Engineer: The target is a cation transport ATPase from Methanocella with a heavy-metal-associated domain, possibly just one domain of the protein: MEAKEQKKVVLMLENLSCPDCAMKIGAALKHSKGVFDAEVLYTTSKVRVVYDPKLTKAENFVKIIEDIGYGVKEIKHLS

The starting nanobody, numbered sequentially like the target, is: EVQLVESGGGLVQAGGSLRLSCAASGSISDIIYSRWYRQAPGKQRELVASILSSGSTRYVDSVKGRFTISRDNAENTLYLQMNSLKPEDTAVYYCWDLDDSEDGKGYWGQGTQVTVSS

Predicted starting complex, target first:
């Protein structure tokens, strides 16, 4: 782990109604390049990602979530 | 403030084609994700197609092979080419853009009516 900088983003999903899908989203994000941690908040349809901005960006998380079958309706950068 | 305006809707016979456009105003050159939605009378709004700024696209099964989403980043314009139109495609079509700002939110268009007669 060479990265010195961490950023946090919350992605608000359009409709997360499947617990297995939530686990799949979390696992996919957590295993992607540059992600330190990913937490899926199933009951509020939110995904929080902690990542290295030198290695990845929010667009990549949107792509992963879209590929699973869910849309992202908002992004909130926390730091 | 960003405003999105759809155009290109209208009345067309089944089997015909339409091209929808969605023009954005203001400084939104950091759009990372765009969608077309549609809403038929009495139905919930549904996703039709999406495109990432990288060019990666996704379609709902009912339109695959018939509709093509695209974006002209230089003109900041989103398109939906609709071919082989069917009566069940009749709906108000909305564009939607997501920017990558600190409080990034989706921006909606006002909608354009597409009516496909049999």
């Amino acid at each position: 782990m060479e990265a010195k900088e961490q950023k946090k983003v919350v992605l608000m999903l359009e409709n997360l109604s499947c617990p297995d899908c939530a686990m799949k989203i979390g696992a996919a994000l957590k295993h992607s390049k540059g992600v330190f941690d990913a937490e899926v908040l199933y009951t509020t349809s939110k995904v929080r990602v902690v990542y290295d901005p030198k290695l990845t960006k929010a667009e990549n998380f949107v792509k992963i979530i879209e590929d699973i079958g869910y849309g992202v309706k908002e992004i909130k950068h926390l730091s | 403030e960003v405003q999105l305006v759809e155009s290109g809707g209208g009345l067309v016979q089944a089997g015909g084609s339409l091209r929808l456009s969605c023009a954005a105003s203001g400084s939104i050159s950091d759009i990372i994700y765009s969608r077309w939605y549609r809403q038929a009378p009495g139905k919930q709004r549904e996703l039709v197609a999406s495109i990432l700024s990288s060019g990666s696209t996704r379609y709902v099964d009912s339109v695959k092979g018939r509709f093509t989403i695209s974006r002209d980043n230089a003109e900041n314009t989103l398109y939906l080419q609709m071919n082989s139109l069917k009566p069940e495609d009749t709906a108000v079509y909305y564009c939607w853009d997501l920017d990558d700002s600190e409080d990034g939110k989706g921006y909606w268009g006002q909608g354009t009516q597409v009516t496909v007669s049999s």

Analyst: Every structure and every change in binding here is computed, not measured.

Engineer: What's the binding verdict on Leu98→Asn/Ser101→Asp, in the nanobody's CDR3 loop?

Analyst: Unfavorable: weaker predicted binding than the starting design. The variant swaps a hydrophobic side chain for a polar one and adds negative charge to an already acidic loop. Neither design has a reliable placement on the target, so contacts can't explain the loss.

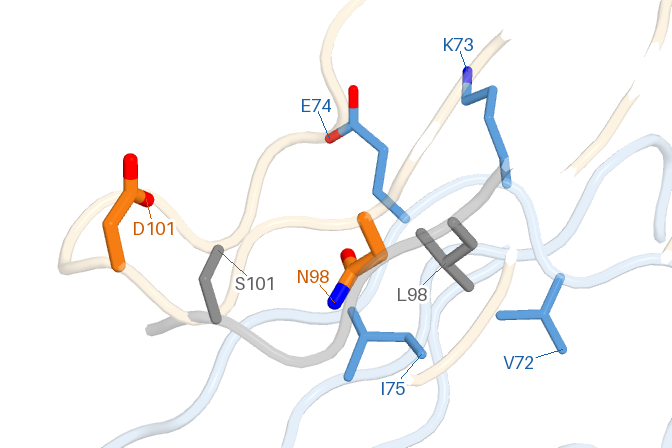
Leu98→Asn/Ser101→Asp near target residues Val72 to Ile75, with old side chains in gray, new ones in orange and the target's residues in blue. Dashes in these pictures mark polar contacts in a single prediction; the text counts only contacts that most of the models share.

Engineer: How does Gly104→Met, also in CDR3, alter the interaction with the target?

Analyst: The predicted interaction is diminished. Glycine takes little room and allows backbone angles that other residues resist, so methionine may crowd or strain the loop. That is only an inference, as the binding arrangement remains uncertain.

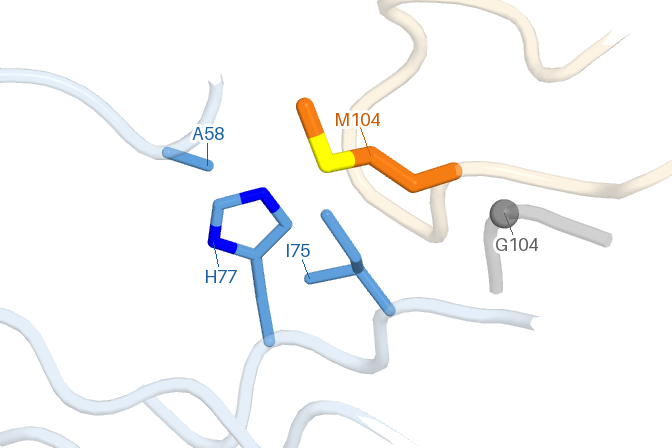
Gly104→Met with the target's Ala58, Ile75 and His77.

Engineer: Evaluate the effect of Arg35→Leu/Asp103→Glu on affinity.

Analyst: Predicted affinity decreases. Position 35 in CDR1 loses its positive charge and hydrogen-bonding groups, while position 103 in CDR3 stays acidic and grows longer. The first is the larger chemical change, but this variant alone can't separate them.

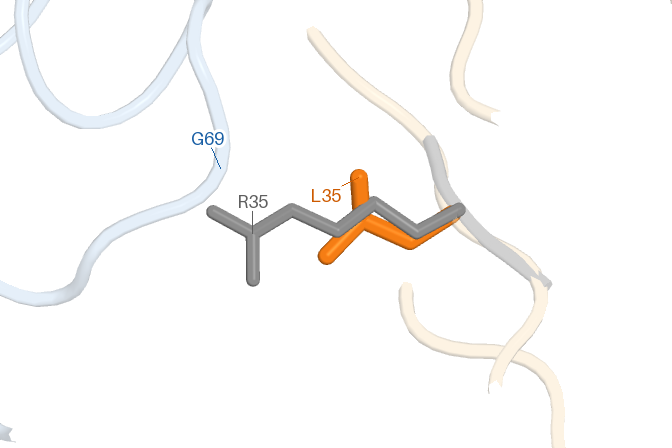
Arg35→Leu with the target's Gly69, showing the old binder laid onto the new pose.

Engineer: Is Asp100→Gln/Gly104→Arg a stronger or weaker binder than the best design so far?

Analyst: Weaker, by prediction, so we keep the starting design. CDR3 loses an acid and gains a long, basic side chain. The result fits a preference for glycine at 104, although position 100 may contribute and there are no dependable contacts to consult.

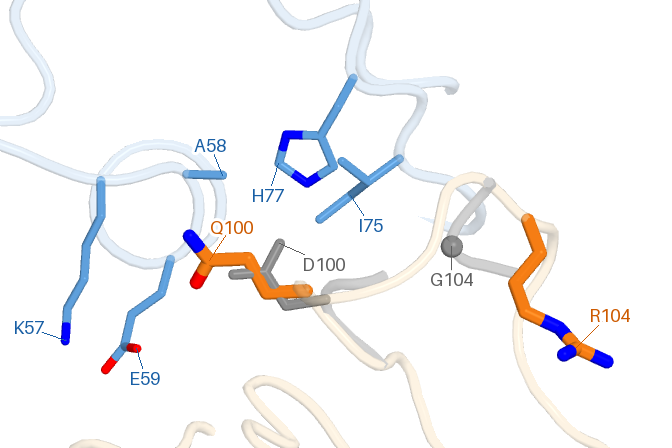
Asp100→Gln/Gly104→Arg with the target's Lys57, Ala58, Glu59, Ile75 and His77.

Engineer: What's the verdict on Tyr33→Asn/Leu98→Phe?

Analyst: Unfavorable: binding is expected to weaken. CDR1 trades an aromatic ring for a small amide, and CDR3 gains a ring in place of leucine. Both replacements of Leu98 have now accompanied a loss, but each came with a second change, so its role is unresolved.

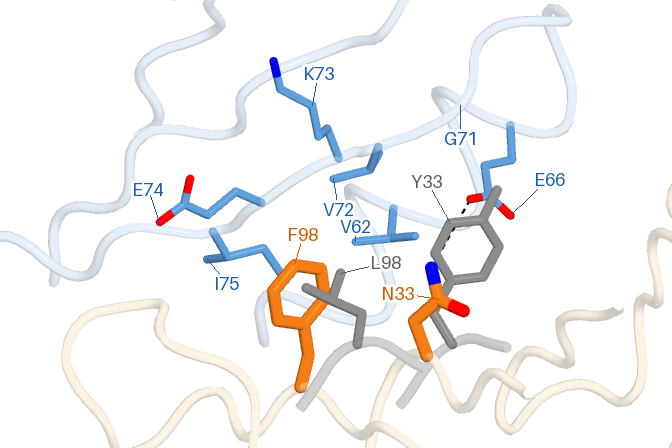
Tyr33→Asn/Leu98→Phe with the target's Val62, Glu66 and Gly71 to Ile75.

Engineer: State how Glu102→Tyr alters the interaction.

Analyst: It leaves the predicted interaction essentially unaltered, and the change isn't kept. Replacing an acid with an aromatic ring is chemically substantial, so this CDR3 position seems tolerant. The nanobody still has no well-defined position on the target.

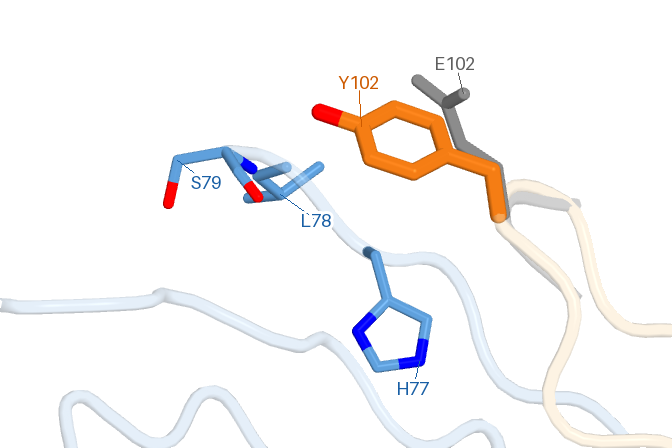
Glu102→Tyr beside the target's His77, Leu78 and Ser79.

Engineer: What do Leu52→Pro/Arg58→Pro, both in CDR2, do to affinity?

Analyst: Computed affinity decreases. Proline restricts the backbone and lacks the amide hydrogen used in strand pairing, so two of them could distort this region. The arginine's charge also disappears. Without a trustworthy complex, these explanations can't be told apart.

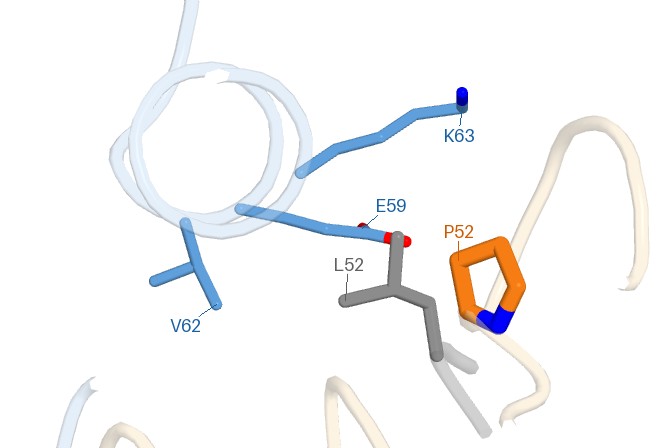
Leu52→Pro with the target's Glu59, Val62 and Lys63.

Engineer: Is the Asp103→Tyr/Gly106→Asp variant stronger or weaker?

Analyst: It is predicted to be weaker. In effect, an acid moves along CDR3, a bulky ring takes its old place and a flexible glycine is lost. Net charge stays the same, so the cause may be shape or where the charge sits.

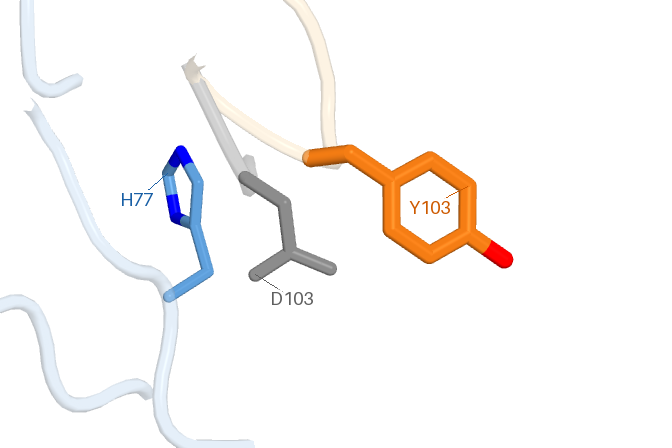
Asp103→Tyr near the target's His77, with the old binder superimposed on the new pose.

Engineer: And the binding verdict on Arg58→Lys/Gly106→Ile?

Analyst: Unfavorable: weaker modelled binding. Lysine keeps the positive charge in CDR2 but offers fewer hydrogen bonds than arginine, while branched isoleucine could stiffen CDR3. Either might matter, and the placement is too doubtful to decide.

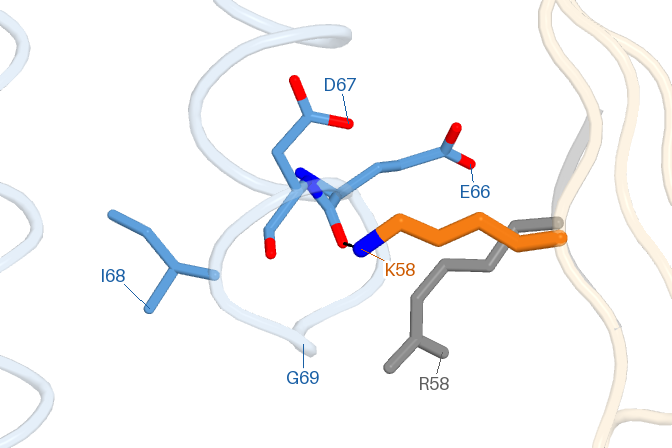
Arg58→Lys with target residues Glu66 to Gly69.

Engineer: How does Arg35→Lys/Asp103→Glu alter the interaction?

Analyst: The predicted interaction is about the same, so the starting design stays. This variant differs from Arg35→Leu/Asp103→Glu only at position 35, and lysine holds up where leucine didn't. That suggests a positive charge is useful there, even though no partner can yet be assigned.

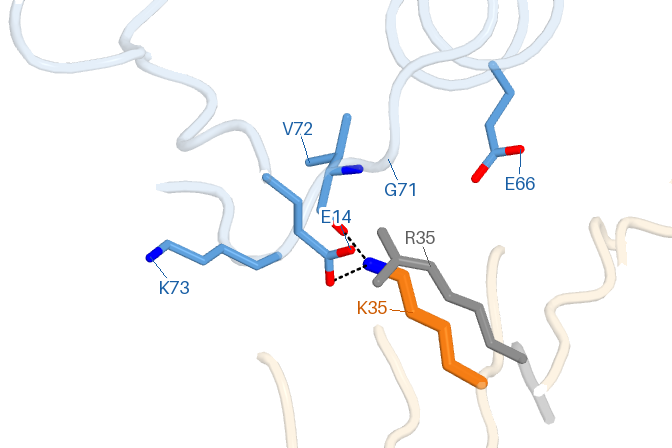
Arg35→Lys with the target's Glu14, Glu66, Gly71, Val72 and Lys73.

Engineer: Evaluate the effect of Arg35→Asn on its own.

Analyst: Predicted affinity decreases. Asparagine can form hydrogen bonds, but it is short and neutral. Taken with the leucine and lysine variants, this implies that position 35 favors a long, basic side chain, and that polarity alone isn't enough.

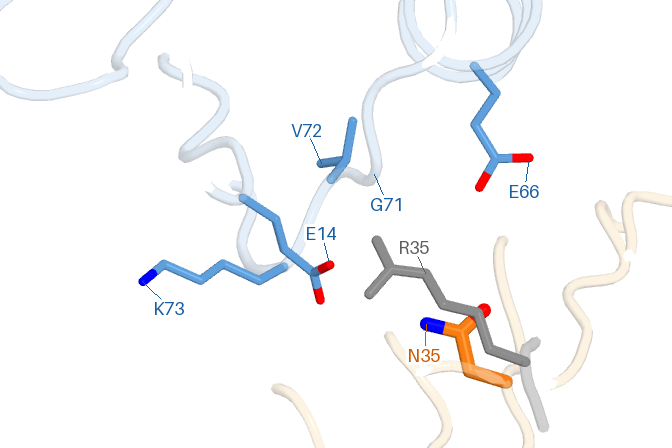
Arg35→Asn with the target's Glu14, Glu66, Gly71, Val72 and Lys73.

Engineer: Is Tyr33→Ile/Leu52→His stronger or weaker than the best design so far?

Analyst: Stronger in the predictions, and both changes are carried forward. The nanobody now has a credible placement, against a target helix. Ile33 in CDR1 rests against the target's Glu66. His52 in CDR2 lies along the target's Glu59, Val62 and Lys63, and hydrogen-bonds to the backbone of Glu59.

Histidine offers both a flat packing surface and a polar bond that leucine's side chain can't make. Isoleucine may fit the helix more compactly than tyrosine. Since they arrive together, neither can take the credit alone.

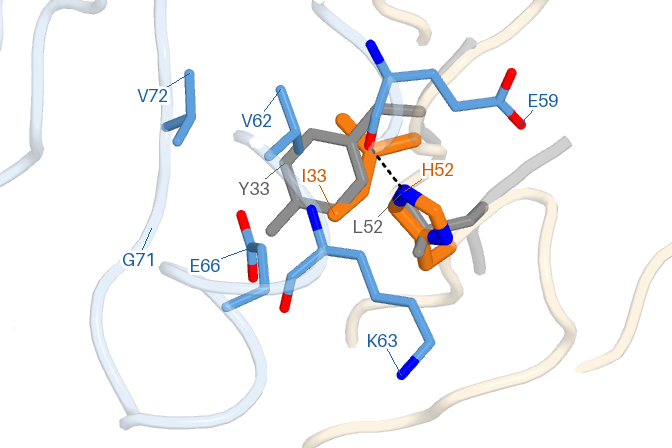
Tyr33→Ile/Leu52→His with the target's Glu59, Val62, Lys63 and Glu66.

Engineer: What's the binding verdict on Arg58→Ser/Gly106→Tyr?

Analyst: Strongly unfavorable: much weaker predicted binding, and the defined placement is lost. The binder's Arg58 had formed a salt bridge with the target's Glu66, and both touched Gly69 and hydrogen-bonded to its backbone. Serine has neither the charge nor the reach for that. The binder's Gly106 only grazed the target's Lys73, but tyrosine might crowd that spot. Losing arginine is a plausible cause, though it isn't isolated.

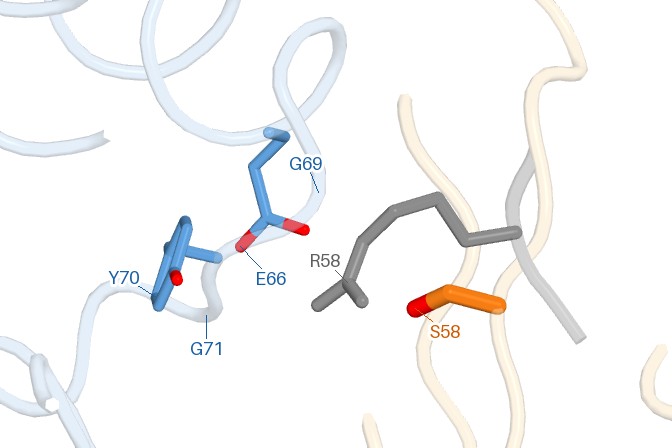
Arg58→Ser with the target's Glu66, Gly69, Tyr70 and Gly71.

Engineer: State how Ser53→Met/Ser56→Thr, in CDR2, alters the interaction.

Analyst: The modelled interaction is diminished. The binder's Ser53 had hydrogen-bonded to the target's Glu59, whereas methionine merely leans against it. Thr56 keeps the hydrogen bond that serine made to the target's Lys63. Elsewhere, the binder's Asp100 now sits close to Glu59, bringing two negative charges together. The target's acid thus loses a polar partner and gains a repelling neighbor, which could explain the decline.

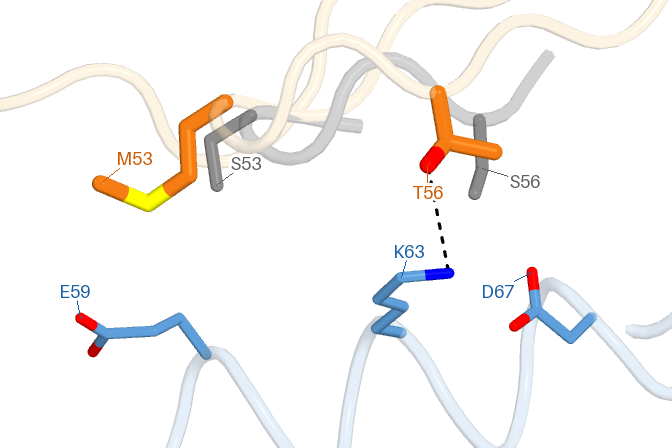
Ser53→Met/Ser56→Thr with the target's Glu59, Lys63 and Asp67.

Engineer: Evaluate the effect of Asp100→Glu/Glu102→Tyr on affinity.

Analyst: Predicted affinity increases, and this becomes the best design so far. The binder's Asp100 had hydrogen-bonded to the target's His77. Glu100, one carbon longer, contacts the target's Lys57 and Ala58 and hydrogen-bonds to the backbone of Ala58 and Glu59, while its own backbone bonds to His77. Those backbone partners sit at the start of a helix, where exposed amide groups tend to suit a carboxylate.

Position 102 goes from no lasting contact to brushing the target's Ile75. The binder's Asp103 also gains contact with Lys76 and hydrogen bonds to the backbone and side chain of His77. The contacts point toward Glu100, and Glu102→Tyr alone made little difference earlier, but that was in another background.

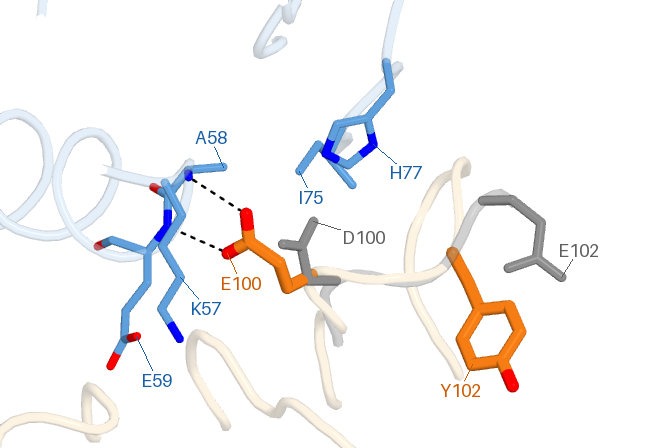
Asp100→Glu/Glu102→Tyr with the target's Lys57, Ala58, Glu59, Ile75 and His77.

Engineer: Is Asp99→Pro, in CDR3, stronger or weaker than that design?

Analyst: Stronger by prediction, so proline is kept. The contacts don't explain it: either residue makes only glancing contact with the target's Ile75, and the binder's Asp103 actually loses its hydrogen bond to the His77 side chain. Proline may hold the loop nearer its bound shape, or removing a charge from this acidic stretch may help.

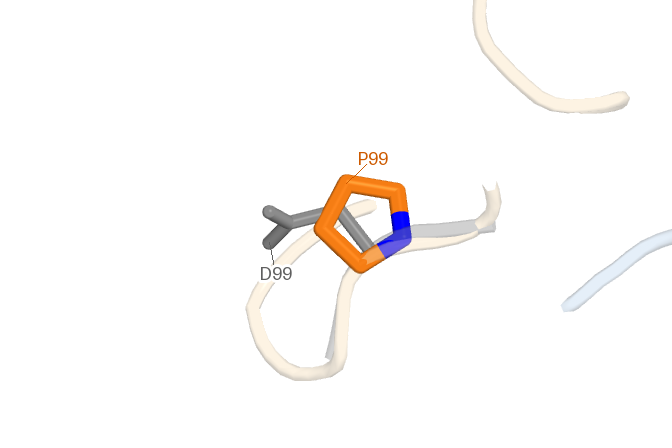
Asp99→Pro, with no target residue close enough to be drawn.

Engineer: What's the verdict on Asp103→Leu/Gly104→Phe?

Analyst: Strongly unfavorable: far weaker predicted binding, with no reliable placement left. The binder's Asp103 had lain against the target's Lys76 and His77 and hydrogen-bonded to the His77 backbone, a bond leucine's side chain can't make. Gly104 had formed a backbone-to-backbone hydrogen bond with Ile75 in the same target strand. Phenylalanine may obstruct that close approach, consistent with the losses seen with methionine and arginine there, though both changes could contribute.

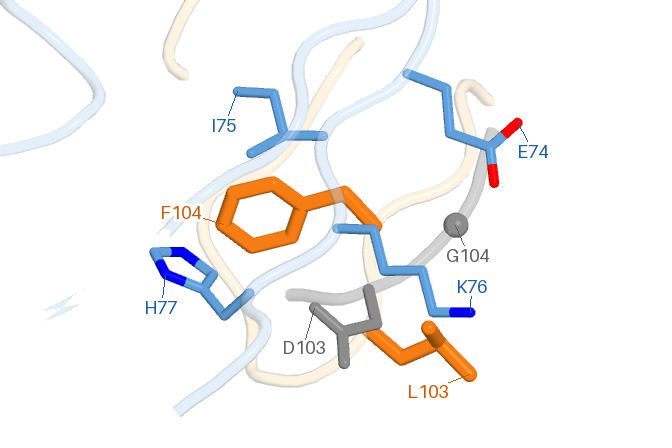
Asp103→Leu/Gly104→Phe with target residues Glu74 to His77.

Engineer: Which design is best overall?

Analyst: The one carrying Tyr33→Ile/Leu52→His/Asp99→Pro/Asp100→Glu/Glu102→Tyr. It is predicted to bind far better than the starting design, with moderate confidence in its interface. Its sequence is: EVQLVESGGGLVQAGGSLRLSCAASGSISDIIISRWYRQAPGKQRELVASIHSSGSTRYVDSVKGRFTISRDNAENTLYLQMNSLKPEDTAVYYCWDLPESYDGKGYWGQGTQVTVSS

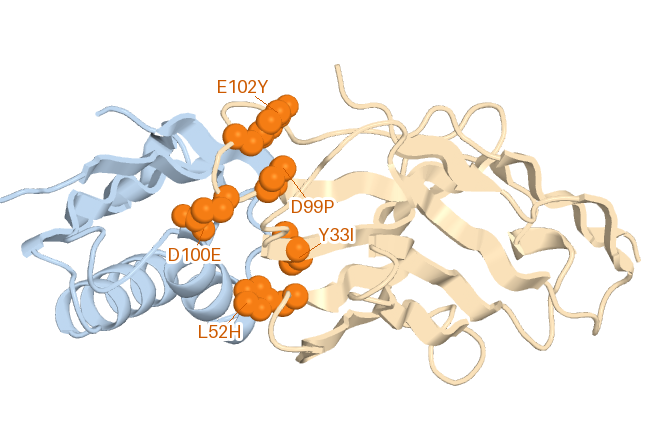
The whole final complex, with the target in pale blue, the binder in pale orange and side chains that differ from the start as orange spheres.

Engineer: What does this target want from a binder?

Analyst: The predictions favor gripping a helix and a neighboring strand together. On the helix, the target's Glu66 pairs with positive charges, making salt bridges with the binder's Arg35 and Arg58. Arg35 also bonds to the backbone of the target's Val72. Compact hydrophobic side chains, Ile32 and Ile33, cover the target's Val62. The backbone and side chain of the target's Glu59 take hydrogen bonds from His52 and Ser53 respectively, and an acid with the reach of Glu100 suits the start of the helix.

Along the strand, the binder's Trp96, Lys105 and Leu98 lie against the target's Lys73, Glu74 and Ile75 respectively. The predictions favor glycine at 104 for close backbone pairing with Ile75, an acid at 103 beside Lys76 and His77, and proline over aspartate at 99.

They disfavor a neutral residue at 35 and bulk at 104. With less certainty, because those changes came in pairs, they also argue against replacing Arg58 or Gly106, losing the hydroxyl at 53, putting prolines in CDR2, or making position 103 hydrophobic.